User: An aspartate on a strand of the target, the large ribosomal RNA subunit accumulation protein YceD from Pseudomonadota, lies against this nanobody's CDR2 loop. How do the two proteins meet?

Target: MPQPGYVIDSAAFAREGRHIDGEIEVRTLPRLADSLAGEQGRLRFSARGETGPEGKLYLDLETDGTLSLRCQRCLAQLEFPVVLRSRFLLVPPGAAWPEDELTDDRFDAIAAEHEQDLVALIEQEVMLAIPLAPRHDQCALPGPADDKEKVSAFAALAALKRDAH

Starting nanobody: EVQLVESGGGLVQPGGSLRLSCAASGSIDNIVAMAWYRQAPGKGRELVAGILGLGTIIYADSVKGRFTISRDNAKNTLYLQMNSLRPEDTAVYYCAFALQRGFGDPPKEYWGQGTLVTVSS

Structure prediction before any mutation:
């Protein structure tokens, strides 16, 4: 069931500089919950609308929380932290989409919508952030040894969104 | 630039308590994670506890109920209260911050020098 308090008119949200904070229980997310090892988990988010230079409209979305995934090494449940910061350029109906040579890797373009479900957008961003083969940093199950001595301190804490494709 | 200075380590008996502090200075904005890690001799570095940018708190299973992570935003200080210490908690403890100043930029990690905690009879 969608969460009714989080549906916005995205262009108006941005023009008015509005801000919504919220929390989502992972078990209520239909696509994400089917991909997880358990129902536990909660996502916090902050959505902020903004008008930028030349009247461009942005939606800034921050999400953090934890997911229960299946470790692909030991097959036990794995608590996977998510930390996402995304900027969306809102493209009104009929407006031209940004050209590749003018596209900054700092944001994604999405259509402006009169009824943008923020929860659905968050779910989409989180699903893109889940690693293909999640693993504990260290686990005891026999198999290939944990293959890092130089793992980034925050790789296990956050599935940070990267614009590098 | 961000600098992290840890303090509060030392020698303590099993069952004892210590409080670690991490004072952060410099340009500290757009924090996406703050954490304590530890590295015992001969082992890899492991997460102990973390606070994510919107306030989500994470603990390793081995320390849940015994350790408490917190922060003081006014002093830019991260804390780790360690109670009911066990010999297995003996390690060098590191403070780390991750900042992501630009959308699309990779987060930048900052680490302290580490503080030794020894739990021994």
């Amino acid at each position: 069931m969608p969460q009714p308090g989080y549906v916005i008119d995205s262009a108006a949200f941005a023009r008015e500089g509005r801000h919504i904070d919220g929390e989502i229980e992972v078990r209520t997310l239909p696509r994400l919950a089917d991909s997880l090892a358990g129902e536990q988990g909660r996502l916090r988010f902050s959505a902020r609308g903004e008008t930028g230079p030349e009247g461009k409209l942005y939606l800034d979305l921050e999400t953090d929380g934890t997911l229960s995934l299946r470790c692909q090494r030991c097959l036990a449940q794995l608590e996977f932290p998510v930390v996402l910061r995304s900027r969306f350029l809102l493209v009104p109906p009929g407006a031209a989409w940004p050209e590749d040579e003018l596209t900054d890797d700092r944001f994604d373009a999405i259509a402006a919508e009169h009824e943008q479900d923020l929860v659905a957008l968050i779910e989409q961003e989180v699903m893109l952030a889940i690693p293909l083969a999640p693993r504990h940093d260290q686990c005891a199950l026999p198999g290939p040894a944990d293959d890092k001595e130089k793992v980034s301190a925050f790789a296990a804490l956050a599935a940070l969104k990267r614009d590098a494709h | 630039e961000v600098q992290l200075v840890e303090s509060g380590g030392g020698l303590v008996q099993p069952g004892g308590s210590l409080r670690l502090s991490c004072a952060a200075s410099g340009s500290i904005d757009n924090i996406v994670a703050m954490a304590w890690y530890r590295q015992a001799p001969g082992k890899g570095r492991e997460l102990v506890a973390g606070i994510l940018g919107l306030g989500t708190i994470i603990y390793a299973d081995s320390v849940k109920g015994r350790f408490t992570i917190s922060r003081d935003n006014a002093k830019n200080t991260l804390y780790l209260q360690m109670n009911s210490l066990r010999p297995e908690d003996t390690a060098v403890y590191y403070c780390a911050f991750a900042l992501q100043r630009g959308f699309g930029d990779p987060p930048k990690e900052y680490w302290g020098q580490g503080t030794l905690v020894t739990v021994s009879s």

Expert: That is target Asp64, hydrogen-bonded to binder Gly53, Leu54 and Thr56. In CDR3, binder Phe103 rests against target Asp60, Arg85, Ser86 and Arg87, while in CDR1, Ala33 meets Phe154 on a target helix. Numbering runs sequentially along each chain, without an antibody scheme. Every structure and binding outcome here comes from computation rather than experiment. Each trial is compared with the best design so far, the parent sequence.

User: How should a variant with Ala33Ser, Leu52Ile and Phe103Leu rank against the parent sequence?

Expert: Far below it in predicted binding. No reliable pose emerges, so the new contacts are unknown. The swaps alter the contacts of Ala33 and Phe103, along with Leu52's packing against target Asp64 and Val83, and any of them could be responsible.

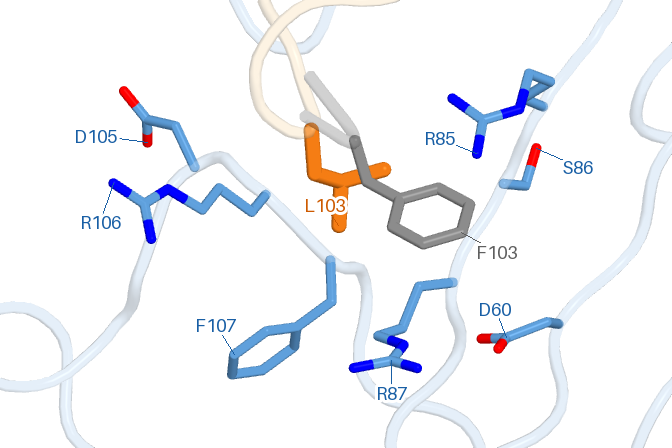
Phe103Leu, laid onto the earlier pose near target Arg85, Ser86 and Arg87, with the old side chain gray, the new one orange and target residues blue. Only one of the repeated predictions is pictured each time, with dashes for its possible hydrogen bonds; the discussion ignores those that don't recur across predictions.

User: Is binding preserved, improved or reduced following Leu52Pro, Gly55Asn and Phe97Met?

Expert: Greatly reduced, the prediction says, with no dependable placement. Binder Gly55 and Phe97 only graze the target in the parent sequence. Proline restricts the backbone and asparagine lacks glycine's freedom, so CDR2 may lose its fit around target Asp64.

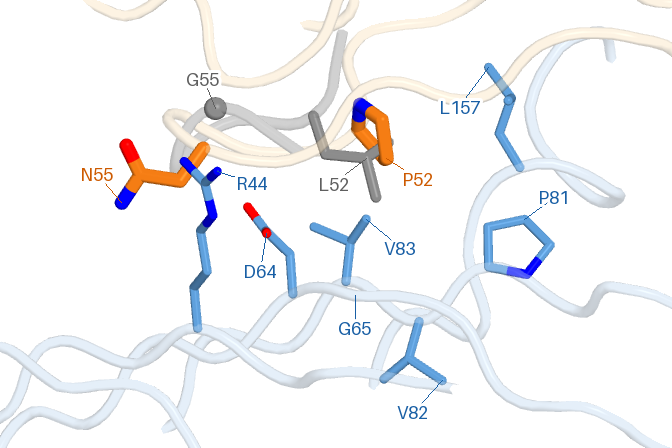
Leu52Pro and Gly55Asn, laid onto the earlier pose near target Arg44, Asp64 and Val83.

User: Would Gln100Tyr with Phe103Leu leave the nanobody binding any differently?

Expert: Yes, much more weakly, as modelled. In the parent sequence, both CDR3 positions engage target Arg85, Gln100 through a backbone hydrogen bond. The variant cannot be placed with confidence, so the contacts do not reveal which swap matters.

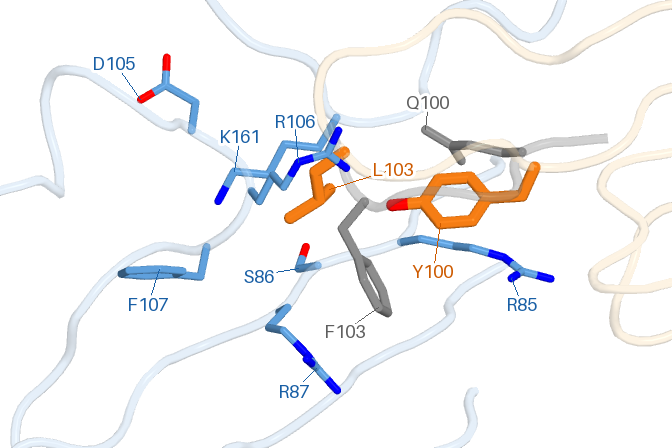
Phe103Leu and Gln100Tyr beside target Arg85, Ser86 and Arg87.

User: Do Val32Phe and Phe103Glu make it bind more tightly or more loosely?

Expert: More loosely, by prediction. Binder Phe32 keeps valine's contacts with target Val83 and Arg85, but Glu103 leaves the ring's old site and touches target Arg106. Binder Gln100 also loses its backbone bond to target Arg85, though Ile31 gains one. Losing the ring's broad packing surface may be the cost.

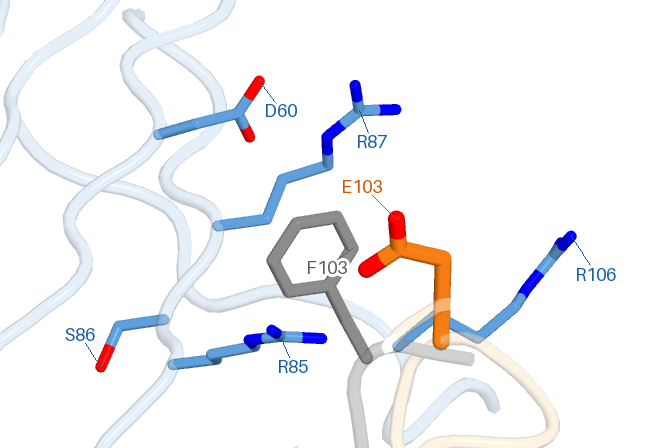
Phe103Glu with target Asp60, Arg85, Arg87 and Arg106.

User: Would adopting Gly53Ile and Gly104Lys improve the design?

Expert: Yes, a predicted improvement, and both swaps enter the parent sequence. Where Gly53 offers a backbone bond to target Asp64, Ile53 lies against target Glu62, Asp64, Val83 and Arg85. In CDR3, Lys104 turns a position without lasting contacts into one that meets target Arg106 and Phe107 and forms a salt bridge with Asp108. Binder Gly55 and Thr56 also gain backbone bonds to target Asp64. Added packing and charge pairing could both help, but their shares cannot be separated.

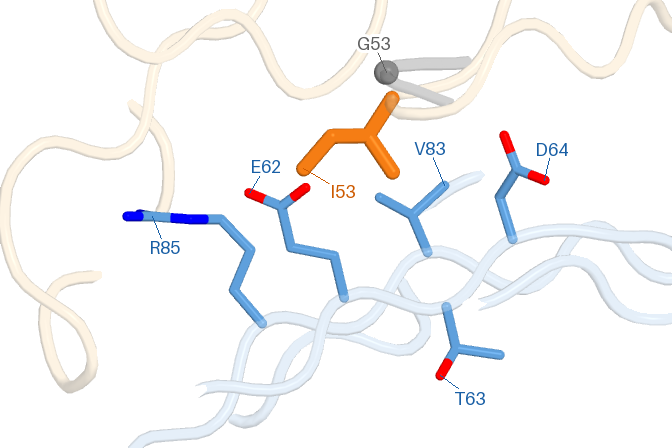
Gly53Ile with target Glu62, Asp64, Val83 and Arg85.

User: Claim: Ala33Gly, Ala35Ser and Leu54Glu make a better binder. Agree or disagree?

Expert: Disagree; computed binding is far worse, and no trustworthy pose appears. Binder Leu54 normally spreads across target Arg44 to Ser46 and Glu62 to Asp64, so glutamate there may be repelled by the acidic residues. The two CDR1 swaps could also weaken the nonpolar contact with target Phe154.

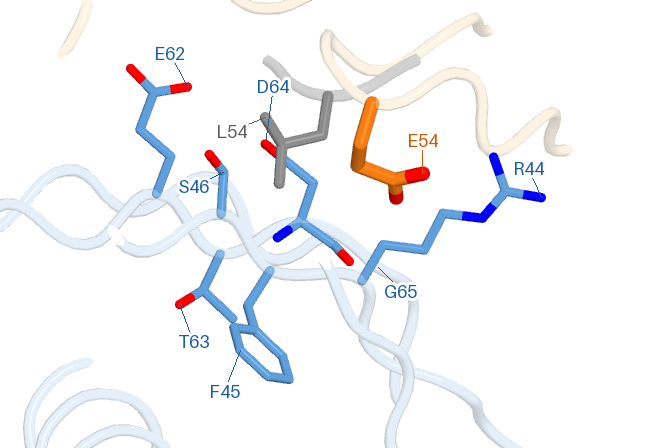
Leu54Glu with target Arg44, Glu62 and Asp64.

User: Where does a variant with Leu54Ile, Ile58Val and Tyr59Leu rank?

Expert: Below the parent sequence in the predictions. Binder Ile54 loses leucine's backbone bond to target Arg44 and its contact with Ser46, perhaps because it branches closer to the backbone. The shorter Val58 gives up target Pro81 and Leu157 and merely brushes Thr66. Binder position 59 has no stable contact either way.

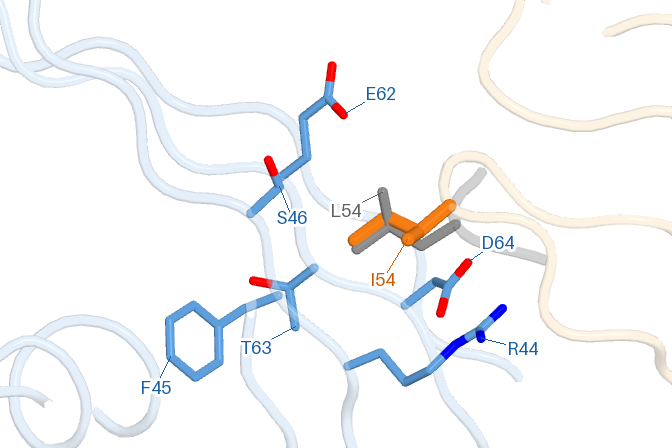
Leu54Ile with target Arg44, Ser46 and Asp64.

User: Do Leu52Ile and Phe103Val preserve, improve or reduce binding?

Expert: They are expected to reduce it. Binder Ile52 keeps target Asp64 and Val83 but loses Leu157, and Val103 no longer reaches target Arg87. A new salt bridge from binder Asp105 to target Arg106 apparently does not make up for the thinner packing.

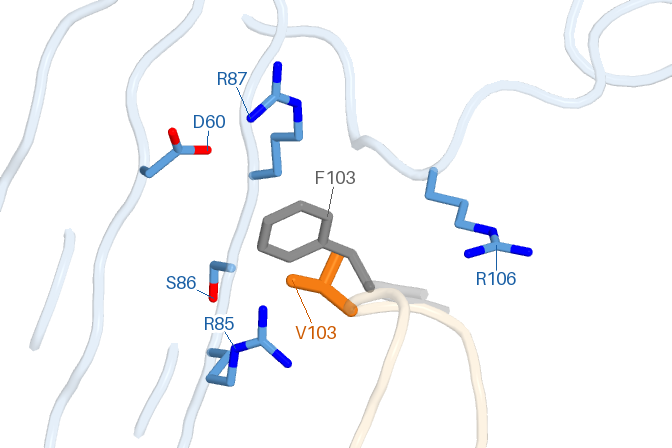
Phe103Val with target Arg85, Ser86 and Arg87.

User: Would Thr56Asn and Gly102Leu make any difference to binding?

Expert: Yes, modelled binding is weaker. Binder Asn56 still hydrogen-bonds to target Asp64, trading contact with Gly65 for Arg44. Leu102 reaches target Arg106, whereas glycine only skims Arg85. These contacts do not explain the decline.

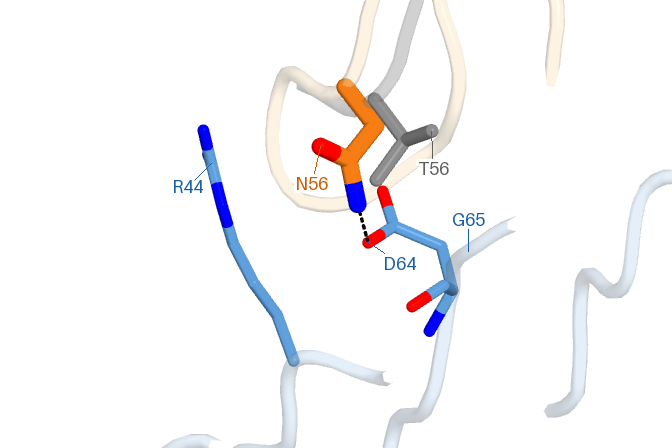
Thr56Asn with target Arg44, Asp64 and Gly65.

User: Is binding tighter or looser with Leu52Met and Tyr59Phe?

Expert: Neither; it is predicted to be about the same, so the parent sequence stays. Binder Met52 keeps target Asp64 and Val83, adds Gly65 and Pro81, and loses Leu157, while Phe59 makes no lasting contact. The pose moves, and binder Glu109 stops packing against target Phe154. Flexible, nonpolar methionine seems an adequate stand-in for leucine.

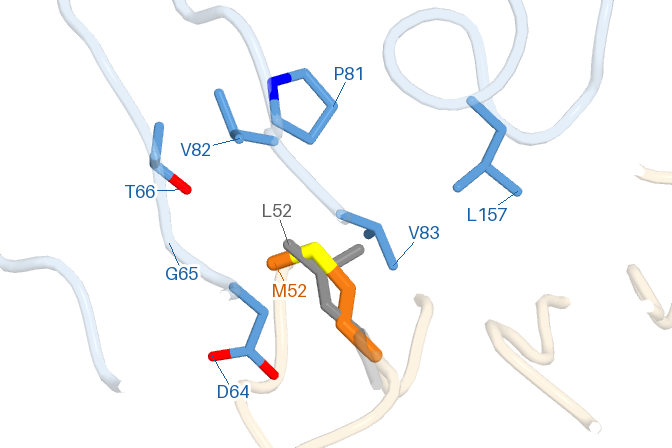
Leu52Met with target Asp64, Gly65, Pro81 and Val83.

User: Would taking Ala33Val, Leu99Ile and Phe103Tyr improve on the parent sequence?

Expert: Yes, a computed improvement, and all three are carried forward. Binder Val33 keeps target Phe154 and adds Val83 and Leu157, spanning nonpolar residues of both strand and helix. Tyr103 retains target Arg85, Ser86 and Arg87 and adds Arg106; an aromatic ring with a polar tip plausibly suits these arginines. Binder Ile99, like the leucine it replaces, has no persistent contact, and Lys104 loses target Phe107. Valine and tyrosine are the likelier contributors, though neither is tested alone.

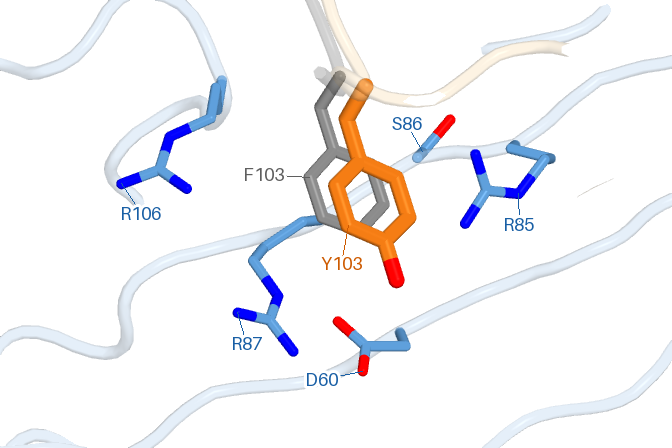
Phe103Tyr with target Arg85, Arg87 and Arg106.

User: Claim: Ile53Pro with Ile58Ala binds better still. Agree or disagree?

Expert: Disagree; it is predicted to bind far worse. Binder Pro53 keeps target Asp64 and Val83 but loses Glu62 and Arg85, and Ala58 falls short of target Pro81. The nanobody repositions, and its Gly55 and Thr56 lose their backbone bonds to target Asp64, suggesting that CDR2 no longer sits properly.

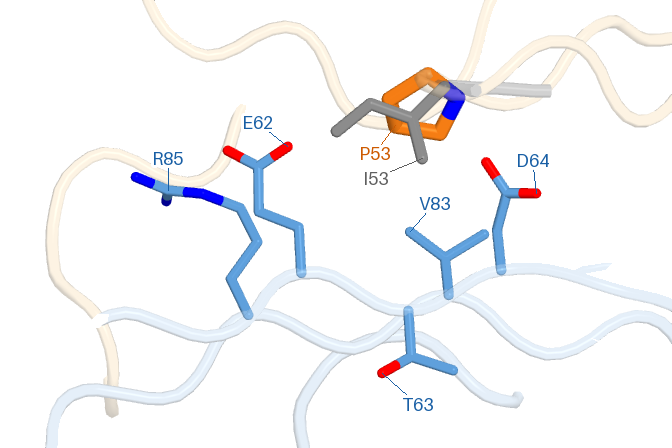
Ile53Pro with target Glu62, Asp64, Val83 and Arg85.

User: How does the trial of Val32Ile, Ile58Leu and Lys108Thr rank?

Expert: Level in predicted binding, so the parent sequence is kept. Binder Ile32 adds target Val83 to its Arg85 contact, Leu58 preserves the contact with target Pro81, and binder position 108 stays unengaged. Similar nonpolar side chains appear acceptable at 32 and 58.

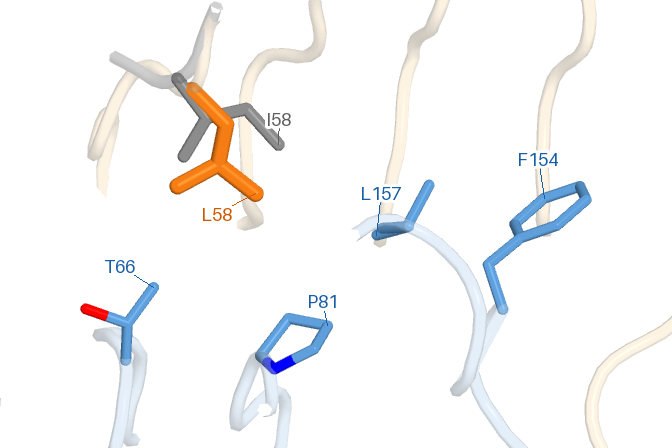
Ile58Leu with target Thr66, Pro81 and Leu157.

User: Is binding improved, reduced or preserved after Ile28Thr and Val32Ile?

Expert: Preserved, as computed, and neither swap is retained. Binder position 28 has no regular partner before or after. Ile32 touches target Val83 and Leu160 as well as Arg85, and binder Lys104 regains target Phe107, yet the extra contacts bring no clear benefit.

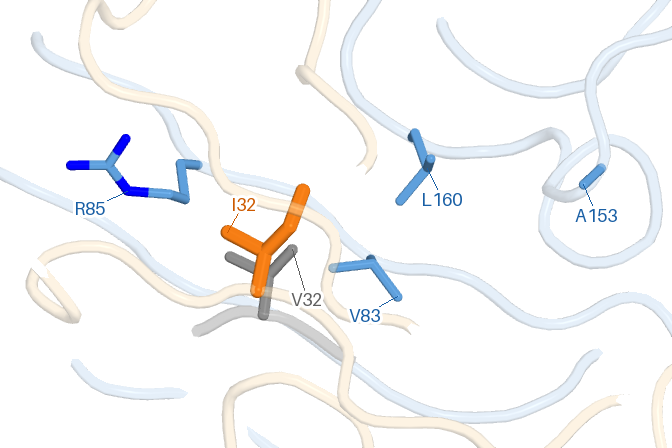
Val32Ile with target Val83, Arg85 and Leu160.

User: Would the nanobody bind differently with Ile58Ser, Gln100Tyr and Pro107Met?

Expert: Yes, far more weakly in the prediction. In an altered pose, binder Ser58 leaves target Pro81 for Phe154. Tyr100 lies against target Arg85 but bonds to the backbone of Val83 instead, and Met107 makes only glancing contact. Binder Val32 loses target Arg85 and binder Val33 loses target Phe154, so the disruption seems to spread into CDR1.

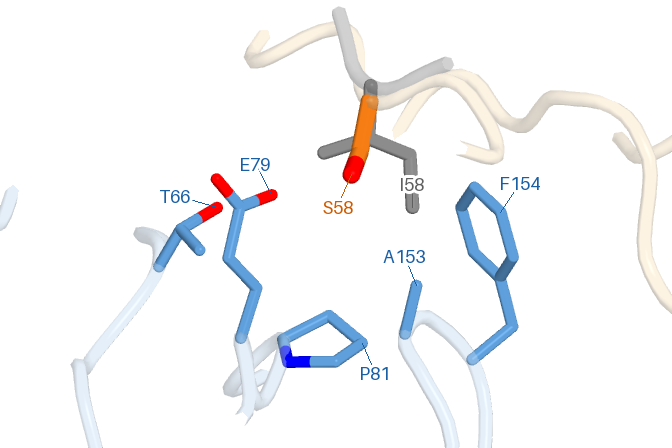
Ile58Ser with target Thr66, Pro81 and Phe154.

User: Do Val33Trp, Ile58His and Tyr103Glu tighten or loosen binding?

Expert: They are expected to loosen it. Binder Trp33 keeps the target helix but loses Val83, while His58 meets target Glu79 as well as Pro81. Glu103 forms a salt bridge with target Arg87 but sheds tyrosine's other contacts and approaches the target's negative Asp60. The pose changes, breaking the bridge from binder Lys104 to target Asp108. Excess bulk and charge repulsion may both contribute.

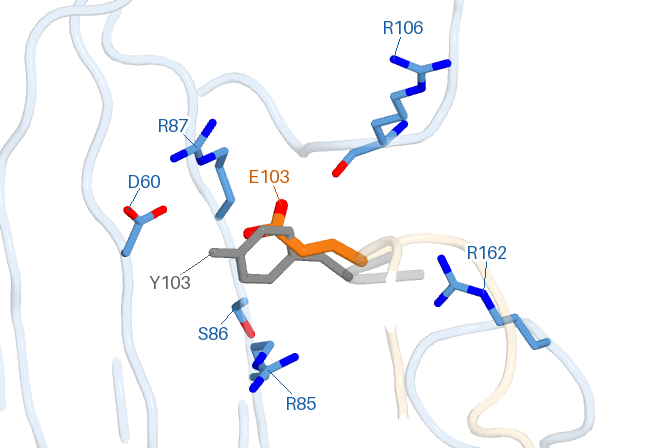
Tyr103Glu with target Asp60, Arg85 and Arg87.

User: Would Leu52Ser, Gly55Glu and Pro107Arg be an improvement?

Expert: No, a large predicted setback, with no credible pose. Serine probably cannot replace binder Leu52's packing against target Val83, and Glu55 puts a negative charge where glycine's backbone bonds to target Asp64. Binder Pro107 has no consistent contact in the parent sequence, so that swap is harder to interpret.

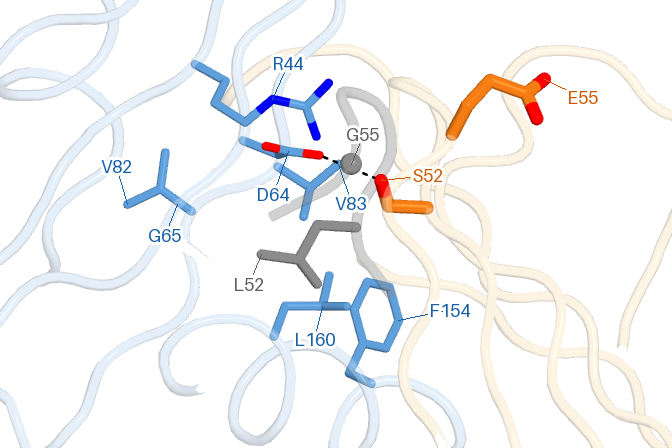
Leu52Ser and Gly55Glu with target Arg44, Asp64 and Val83.

User: Which design is best overall?

Expert: The one carrying Ala33Val, Gly53Ile, Leu99Ile, Phe103Tyr and Gly104Lys. Its predicted binding is far better than the starting nanobody's, and its interface is modelled with confidence.

Final sequence: EVQLVESGGGLVQPGGSLRLSCAASGSIDNIVVMAWYRQAPGKGRELVAGILILGTIIYADSVKGRFTISRDNAKNTLYLQMNSLRPEDTAVYYCAFAIQRGYKDPPKEYWGQGTLVTVSS

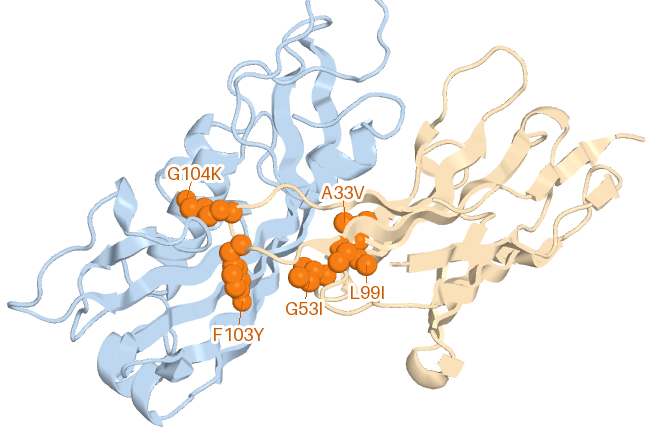
The final complex, with the target pale blue, the binder pale orange and side chains that differ from the start as orange spheres.

User: What does this target want from a binder?

Expert: The predictions favor a CDR2 that hydrogen-bonds to target Asp64 and covers the surrounding strands with nonpolar side chains. On the binder, that means leucine or methionine at 52, then Ile53, Leu54, Gly55 and Thr56, with isoleucine or leucine at 58 against target Pro81.

They also favor a modest nonpolar residue, valine, at binder position 33, among target Val83, Phe154 and Leu157. In CDR3, they favor Gln100 with its backbone bond to target Arg85, an aromatic ring at 103 against the target's arginines, and Lys104 opposite target Asp108.

Because the swaps come in groups, each preference is an inference. The predictions disfavor binders with proline at 52 or 53, glutamate at 54, 55 or 103, tyrosine at 100, small side chains at 58, or glycine, serine or tryptophan at 33.